Client: The target is a PIN domain-containing protein from Thermodesulfobacteriota: MSDSRVFVDTNIFLYAALEDDFQQGKRAGAVNLLKGITDKLVYVNTQVLHEFYSIMLRHGASDEAIHDRLNAIIGETKVSVITVKTVKRCWDIRMKYRYNYWDCLILASALEHDCGILYTEDLQNGQIIEKTLKIVNPFVS

The starting minibinder is: RRRRFRSPRSRRRALFLLLLLFGRRFLRRFAEEFGPRGYDFLEDLMMSRDFPDYEEFRRFLEDVEERFERYRRRRR

Backbone model:
Amino acid sequence: MSDSRVFVDTNIFLYAALEDDFQQGKRAGAVNLLKGITDKLVYVNTQVLHEFYSIMLRHGASDEAIHDRLNAIIGETKVSVITVKTVKRCWDIRMKYRYNYWDCLILASALEHDCGILYTEDLQNGQIIEKTLKIVNPFVS
Amino acid sequence: RRRRFRSPRSRRRALFLLLLLFGRRFLRRFAEEFGPRGYDFLEDLMMSRDFPDYEEFRRFLEDVEERFERYRRRRR
């Protein structure tokens, strides 16, 4: 059921993992979201894993700390592999919607796995993509 | 929203969130001090509370730290 499958974008995990004081409201919001979807099948893709690692490095995290968190994410989510089929769907989405390329790749993965919701900060909250995928920004009221 | 005391799914999600927040090193030290029941305590605390705003989230973090420090003092 599409309502039981949700896709979670990279920033959600980053806000939970980073101890930046000025982002504490978003840290709590990320934790609340992840608790609130306990009964959902949570999807990410390999782009999410790569982005998480890269951004954590930029914030000075050790490899050990990053591995701890990524192993937890991998164990708790369904990790979608980006294939050539995924990439070509990303191209179709890019041509149709003209969003940033990397956002289109996330959308392609979410659509490919019949996710009903994409949790992300980066697209327009409430927008419905391809009549099936709702964009939800968990940090707006 | 369904809450299940000590269900396998709830326990996995609580551990996942604790790992995201604190990392494996902190949790390992916590487990060494308080045993497997320490994990049960952290799971209960994490999953039984709603964090509708920043103040409740801050209180949760303070509770974890205070209880950890209190247990350490008692075990000297």

Consultant: All structures and binding outcomes here are computed by a model, not measured.

Client: The first trial changes the binder's Arg13 to Ser, Leu20 to Ile and Phe22 to Tyr. What happens?

Consultant: Predicted affinity is lower, so the start remains the baseline. In this first helix, Arg13 forms a salt bridge with target Glu76, and Leu20 rests against target Ala16, Arg69 and Ile73. Serine lacks arginine's reach and charge, but the variant cannot be placed reliably, leaving the cause uncertain.

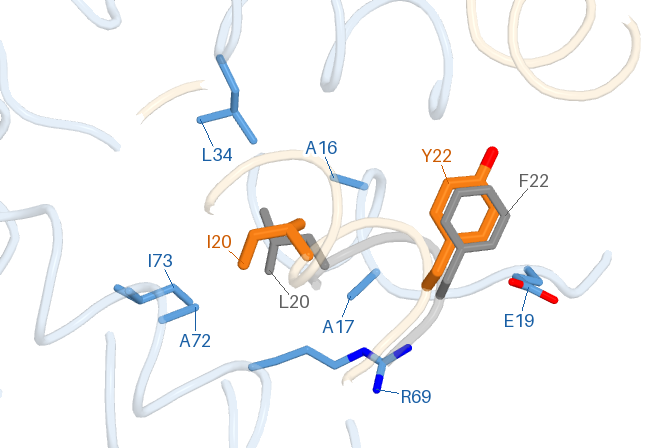
Leu20 to Ile and Phe22 to Tyr near target Ala16, Arg69 and Ile73, with old side chains gray, new ones orange and target residues blue. Throughout, dashed lines are the polar contacts of just the one model drawn; only those that persist from model to model count as bonds in the text.

Client: What about Arg2 to Asn with Gly23 to Glu?

Consultant: The modelled interface deteriorates, and the binder's position becomes uncertain. Arg2 has no lasting contact and Gly23 only grazes target Asp68 and Arg69, so contacts explain little. The loop may need glycine's flexibility.

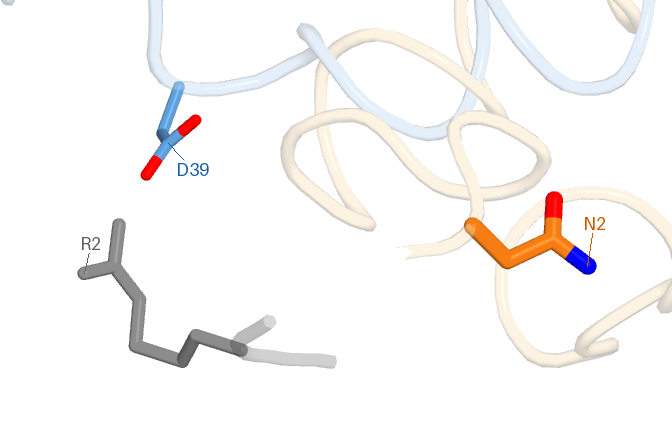
Arg2 to Asn near target Asp39, with the variant overlaid on the earlier pose.

Client: Ser10 to Gln and Arg12 to Gln?

Consultant: Predicted affinity is higher, making this the baseline. On the first helix, Gln12 hydrogen-bonds to target Glu76, which Arg12 only brushed, while Gln10 just reaches target Thr38. The new bond may help, though neither swap is isolated.

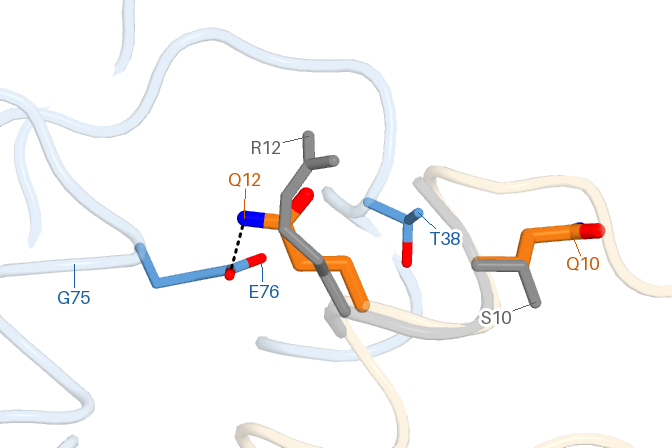
Arg12 to Gln and Ser10 to Gln beside target Thr38, Gly75 and Glu76.

Client: Leu20 to Met, Leu21 to Ile and Arg49 to Ala?

Consultant: Predicted affinity is essentially unchanged, and the baseline stays. Met20 trades target Ala16 and Ala17 for Phe13, Phe52 and Ile73, while Ile21 still meets target Val31. Ala49 keeps the loop's hydrogen bond to target Lys35, which uses the binder's backbone and so needs no arginine.

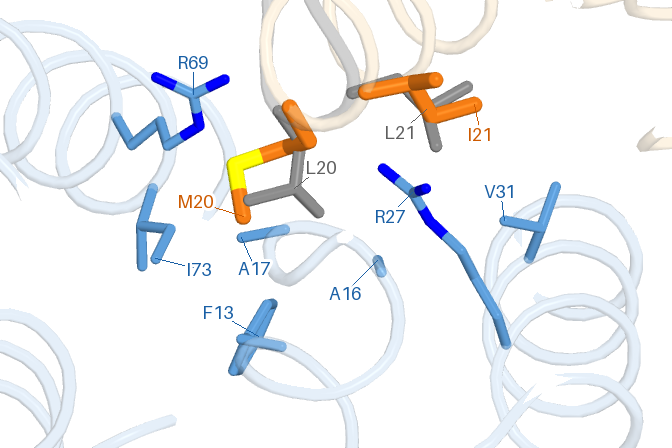
Leu20 to Met and Leu21 to Ile among target Phe13, Val31, Arg69 and Ile73.

Client: Arg13 to Lys, Leu21 to Val, Arg24 to Tyr and Phe51 to Ser?

Consultant: The modelled interface deteriorates, with no dependable placement. Lysine keeps the charge but may not reproduce Arg13's hydrogen bonds to the backbone of target Leu34 and Ile37. Val21 and Ser51 also offer less nonpolar surface to target Val31. Any of the swaps could be responsible.

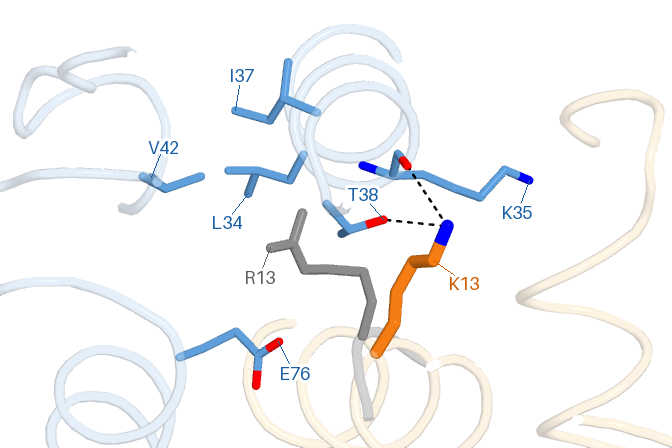
Arg13 to Lys near target Leu34, Ile37, Thr38 and Glu76.

Client: Leu20 to Met, Arg25 to Thr, Met46 to Gln and Phe51 to Tyr?

Consultant: Predicted affinity is much lower, and no trustworthy pose emerges. Met20 was tolerated earlier, so suspicion falls on the others. Thr25 cannot keep Arg25's salt bridge to target Glu64, while Gln46 and Tyr51 add polar groups near target Lys35 and Val31.

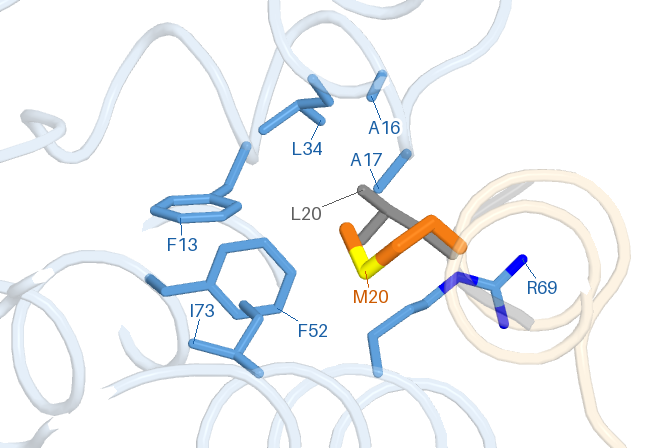
Leu20 to Met amid target Phe13, Phe52, Arg69 and Ile73.

Client: Tyr54 to Ala and Phe57 to Leu?

Consultant: Predicted affinity is lower, so neither is kept. Both shrink side chains on the fourth helix. Position 54 shifts from target Gly25 to Gln24, and position 57 keeps target Arg27 but loses Ala28 and Val31. Reduced coverage probably costs something.

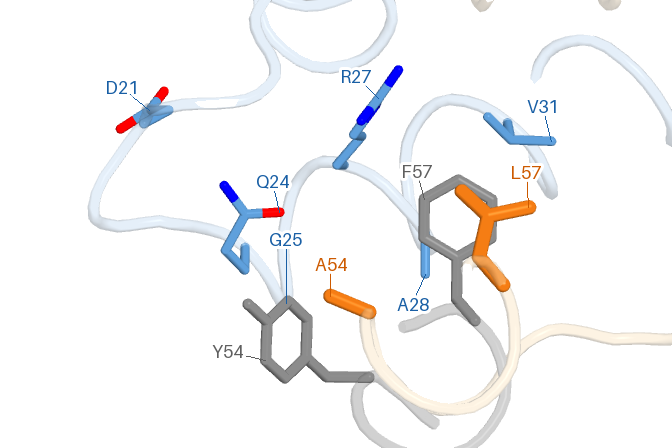
Phe57 to Leu and Tyr54 to Ala facing target Gln24, Gly25, Arg27, Ala28 and Val31.

Client: Leu19 to Gln, Asp50 to Arg, Tyr54 to Asp and Phe57 to Leu?

Consultant: The modelled interface improves, and all four enter the baseline. Asp54 hydrogen-bonds to the backbone of target Gly25, Arg27 and Ala28, where a loop enters a helix and exposed amide groups typically welcome a carboxylate. Gln19 keeps leucine's contact with target Ala72 and adds hydrogen bonds to target Asp68. Arg50 newly touches target Asn32. Leu57 also appeared in the previous trial, so its companions likely drive the gain.

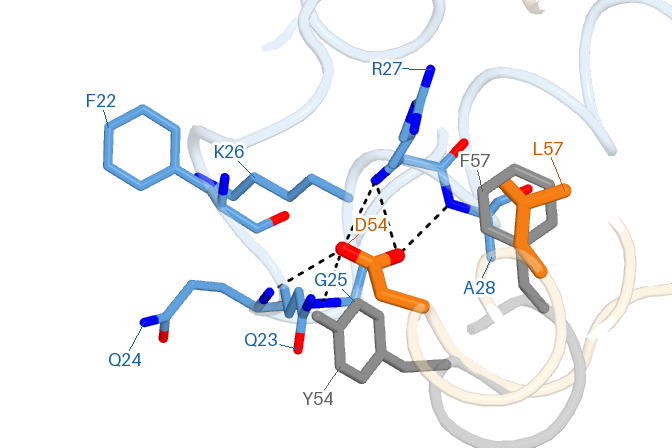
Tyr54 to Asp and Phe57 to Leu beside target Gly25, Lys26, Arg27 and Ala28.

Client: Gln12 to Glu and Leu57 to Lys?

Consultant: Predicted affinity is far lower. Glu12 puts negative charge beside target Glu76, and Lys57 puts positive charge beside target Arg27. Lys57 does form a salt bridge with target Glu19, but binder Asp54 loses its bonds to target Arg27 and Ala28. Repulsion is a plausible cause.

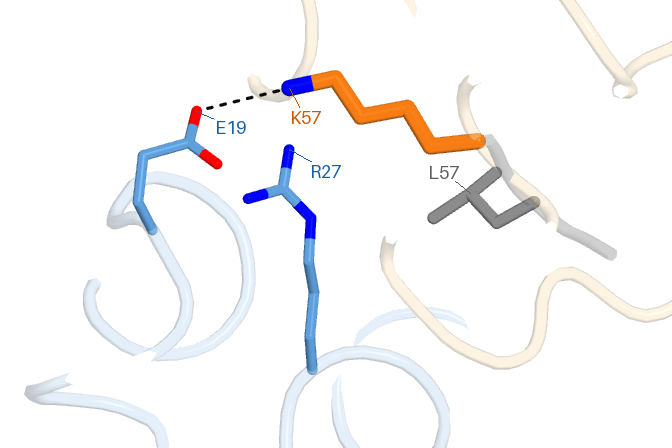
Leu57 to Lys near target Glu19 and Arg27, with the old binder overlaid on the new pose.

Client: Leu20 to Phe, Met47 to Gln and Leu57 to Phe?

Consultant: The modelled interface deteriorates sharply. Phe20 reaches further, to target Phe13, Ala16, Ala17 and Phe52, and Phe57 trades target Ala28 for Val31. However, Gln47 largely loses methionine's contact with target Lys35, and binder Arg13 loses its bonds to the target backbone. The bulkier ring at 20 may displace the first helix.

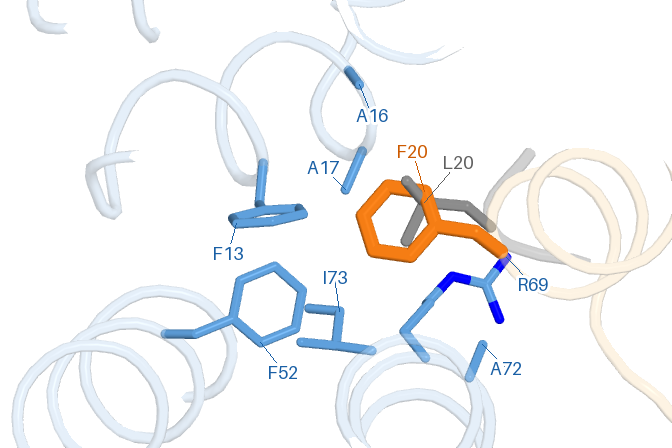
Leu20 to Phe among target Phe13, Ala16, Ala17, Phe52 and Ile73.

Client: Arg13 to Leu, Met47 to Ser and Asp54 to Gln?

Consultant: Predicted affinity is again much lower. Leu13 lies against target Lys35 and Thr38 but forms none of arginine's polar bonds. Ser47 hardly reaches target Lys35, and Gln54 keeps the bonds to target Arg27 and Ala28 but loses Gly25. Three sites weaken together, so their shares are unknown.

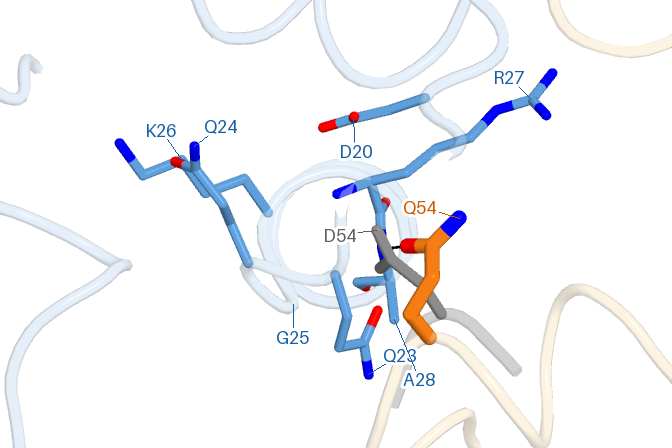
Asp54 to Gln beside target Gly25, Arg27 and Ala28.

Client: Met46 to Phe and Pro52 to Glu?

Consultant: Predicted affinity is higher, and both join the baseline. On the third helix, Phe46 keeps its backbone bond to target Lys35 and now nestles against that residue and target Val31. A ring suits valine and lysine's nonpolar stem. Position 52 makes no lasting contact either way, though it could affect the loop's shape.

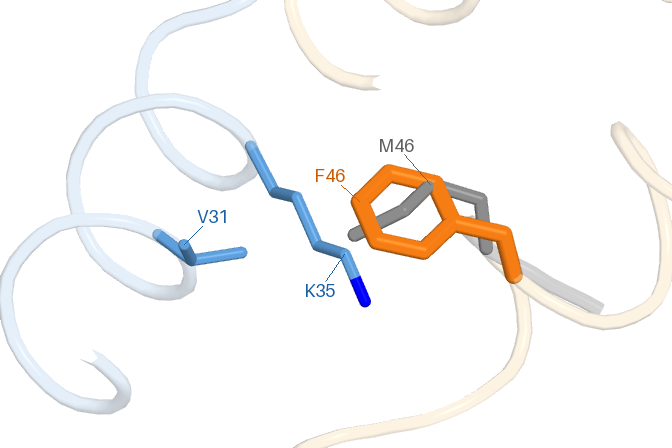
Met46 to Phe next to target Val31 and Lys35.

Client: Phe22 to Val and Met47 to Lys?

Consultant: The modelled interface deteriorates greatly. Position 22 only skims target Arg69 before and after. Lys47 gives up most of methionine's contact with target Lys35 and brings a like charge, which may explain the loss, although Val22 could also disturb the binder's fold.

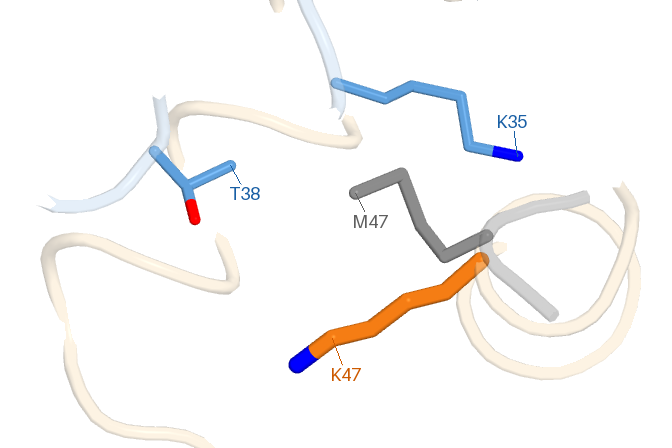
Met47 to Lys near target Lys35 and Thr38.

Client: Arg9 to Met and Gly23 to Val?

Consultant: Predicted affinity is far lower, with no reliable pose. Methionine cannot supply Arg9's hydrogen bond to the backbone of target Thr38 or its salt bridge with target Glu76. Valine may also strain the loop at 23.

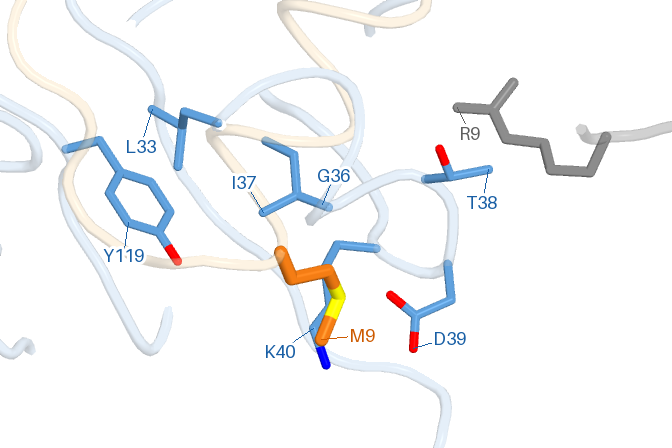
Arg9 to Met near target Thr38, Asp39 and Lys40, with the variant overlaid on the earlier pose.

Client: Leu17 to Val, Ala31 to Glu and Asp53 to Ser?

Consultant: The modelled interface improves, giving a new baseline. Val17 retains target Leu34 and Lys35 and adds Val31, which binder Leu21 now contacts too. The smaller side chain may let the first helix settle closer. Binder Glu31 has no lasting contact and Ser53 only grazes target Ala28, but indirect effects remain possible.

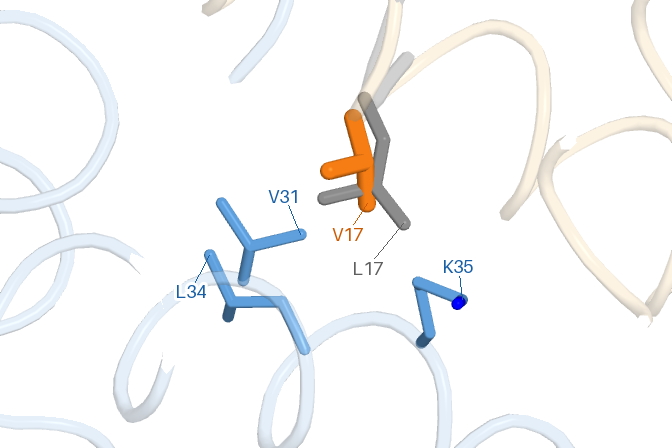
Leu17 to Val against target Val31, Leu34 and Lys35.

Client: Glu62 to Gln and Glu69 to Asp?

Consultant: Predicted affinity holds level, so the baseline stays. Neither fourth-helix position engages the target before or after.

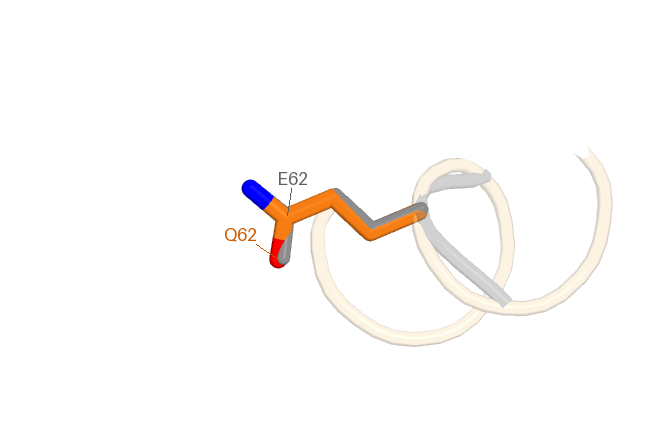
Glu62 to Gln, with no target residue close enough to draw.

Client: Which design is best overall, and what does this target want?

Consultant: The baseline reached with Val17, Glu31 and Ser53 has far higher predicted affinity than the start, and a confidently modelled interface: RRRRFRSPRQRQRALFVLQLLFGRRFLRRFEEEFGPRGYDFLEDLFMSRRFESDEELRRFLEDVEERFERYRRRRR

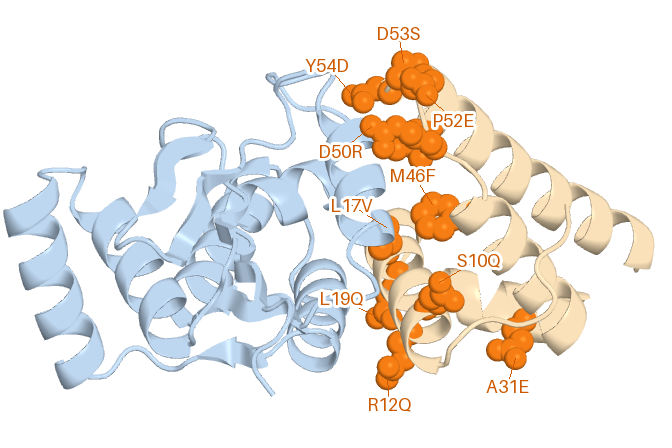
The final complex, with the target pale blue, the binder pale orange and side chains changed from the start as orange spheres.

Consultant: The predictions favor a nonpolar center with polar anchors around it. Binder Phe16 and Leu20 cover the area around target Ile73, while Val17, Leu21, Phe46, Phe51 and Leu57 surround target Val31. Binder Met47 lies along target Lys35.

At the edges, they favor arginines at binder positions 9 and 13 for the target backbone around Thr38, with Arg13 also pairing with target Glu76. They also favor Gln19 beside target Asp68, and Asp54 for the target backbone from Gly25 to Ala28.

They disfavor like charges beside target Glu76, Arg27 or Lys35, and, in the binder, a large ring at 20, polar residues at 47 and replacing Gly23. Since every trial combines swaps, each single preference remains an inference.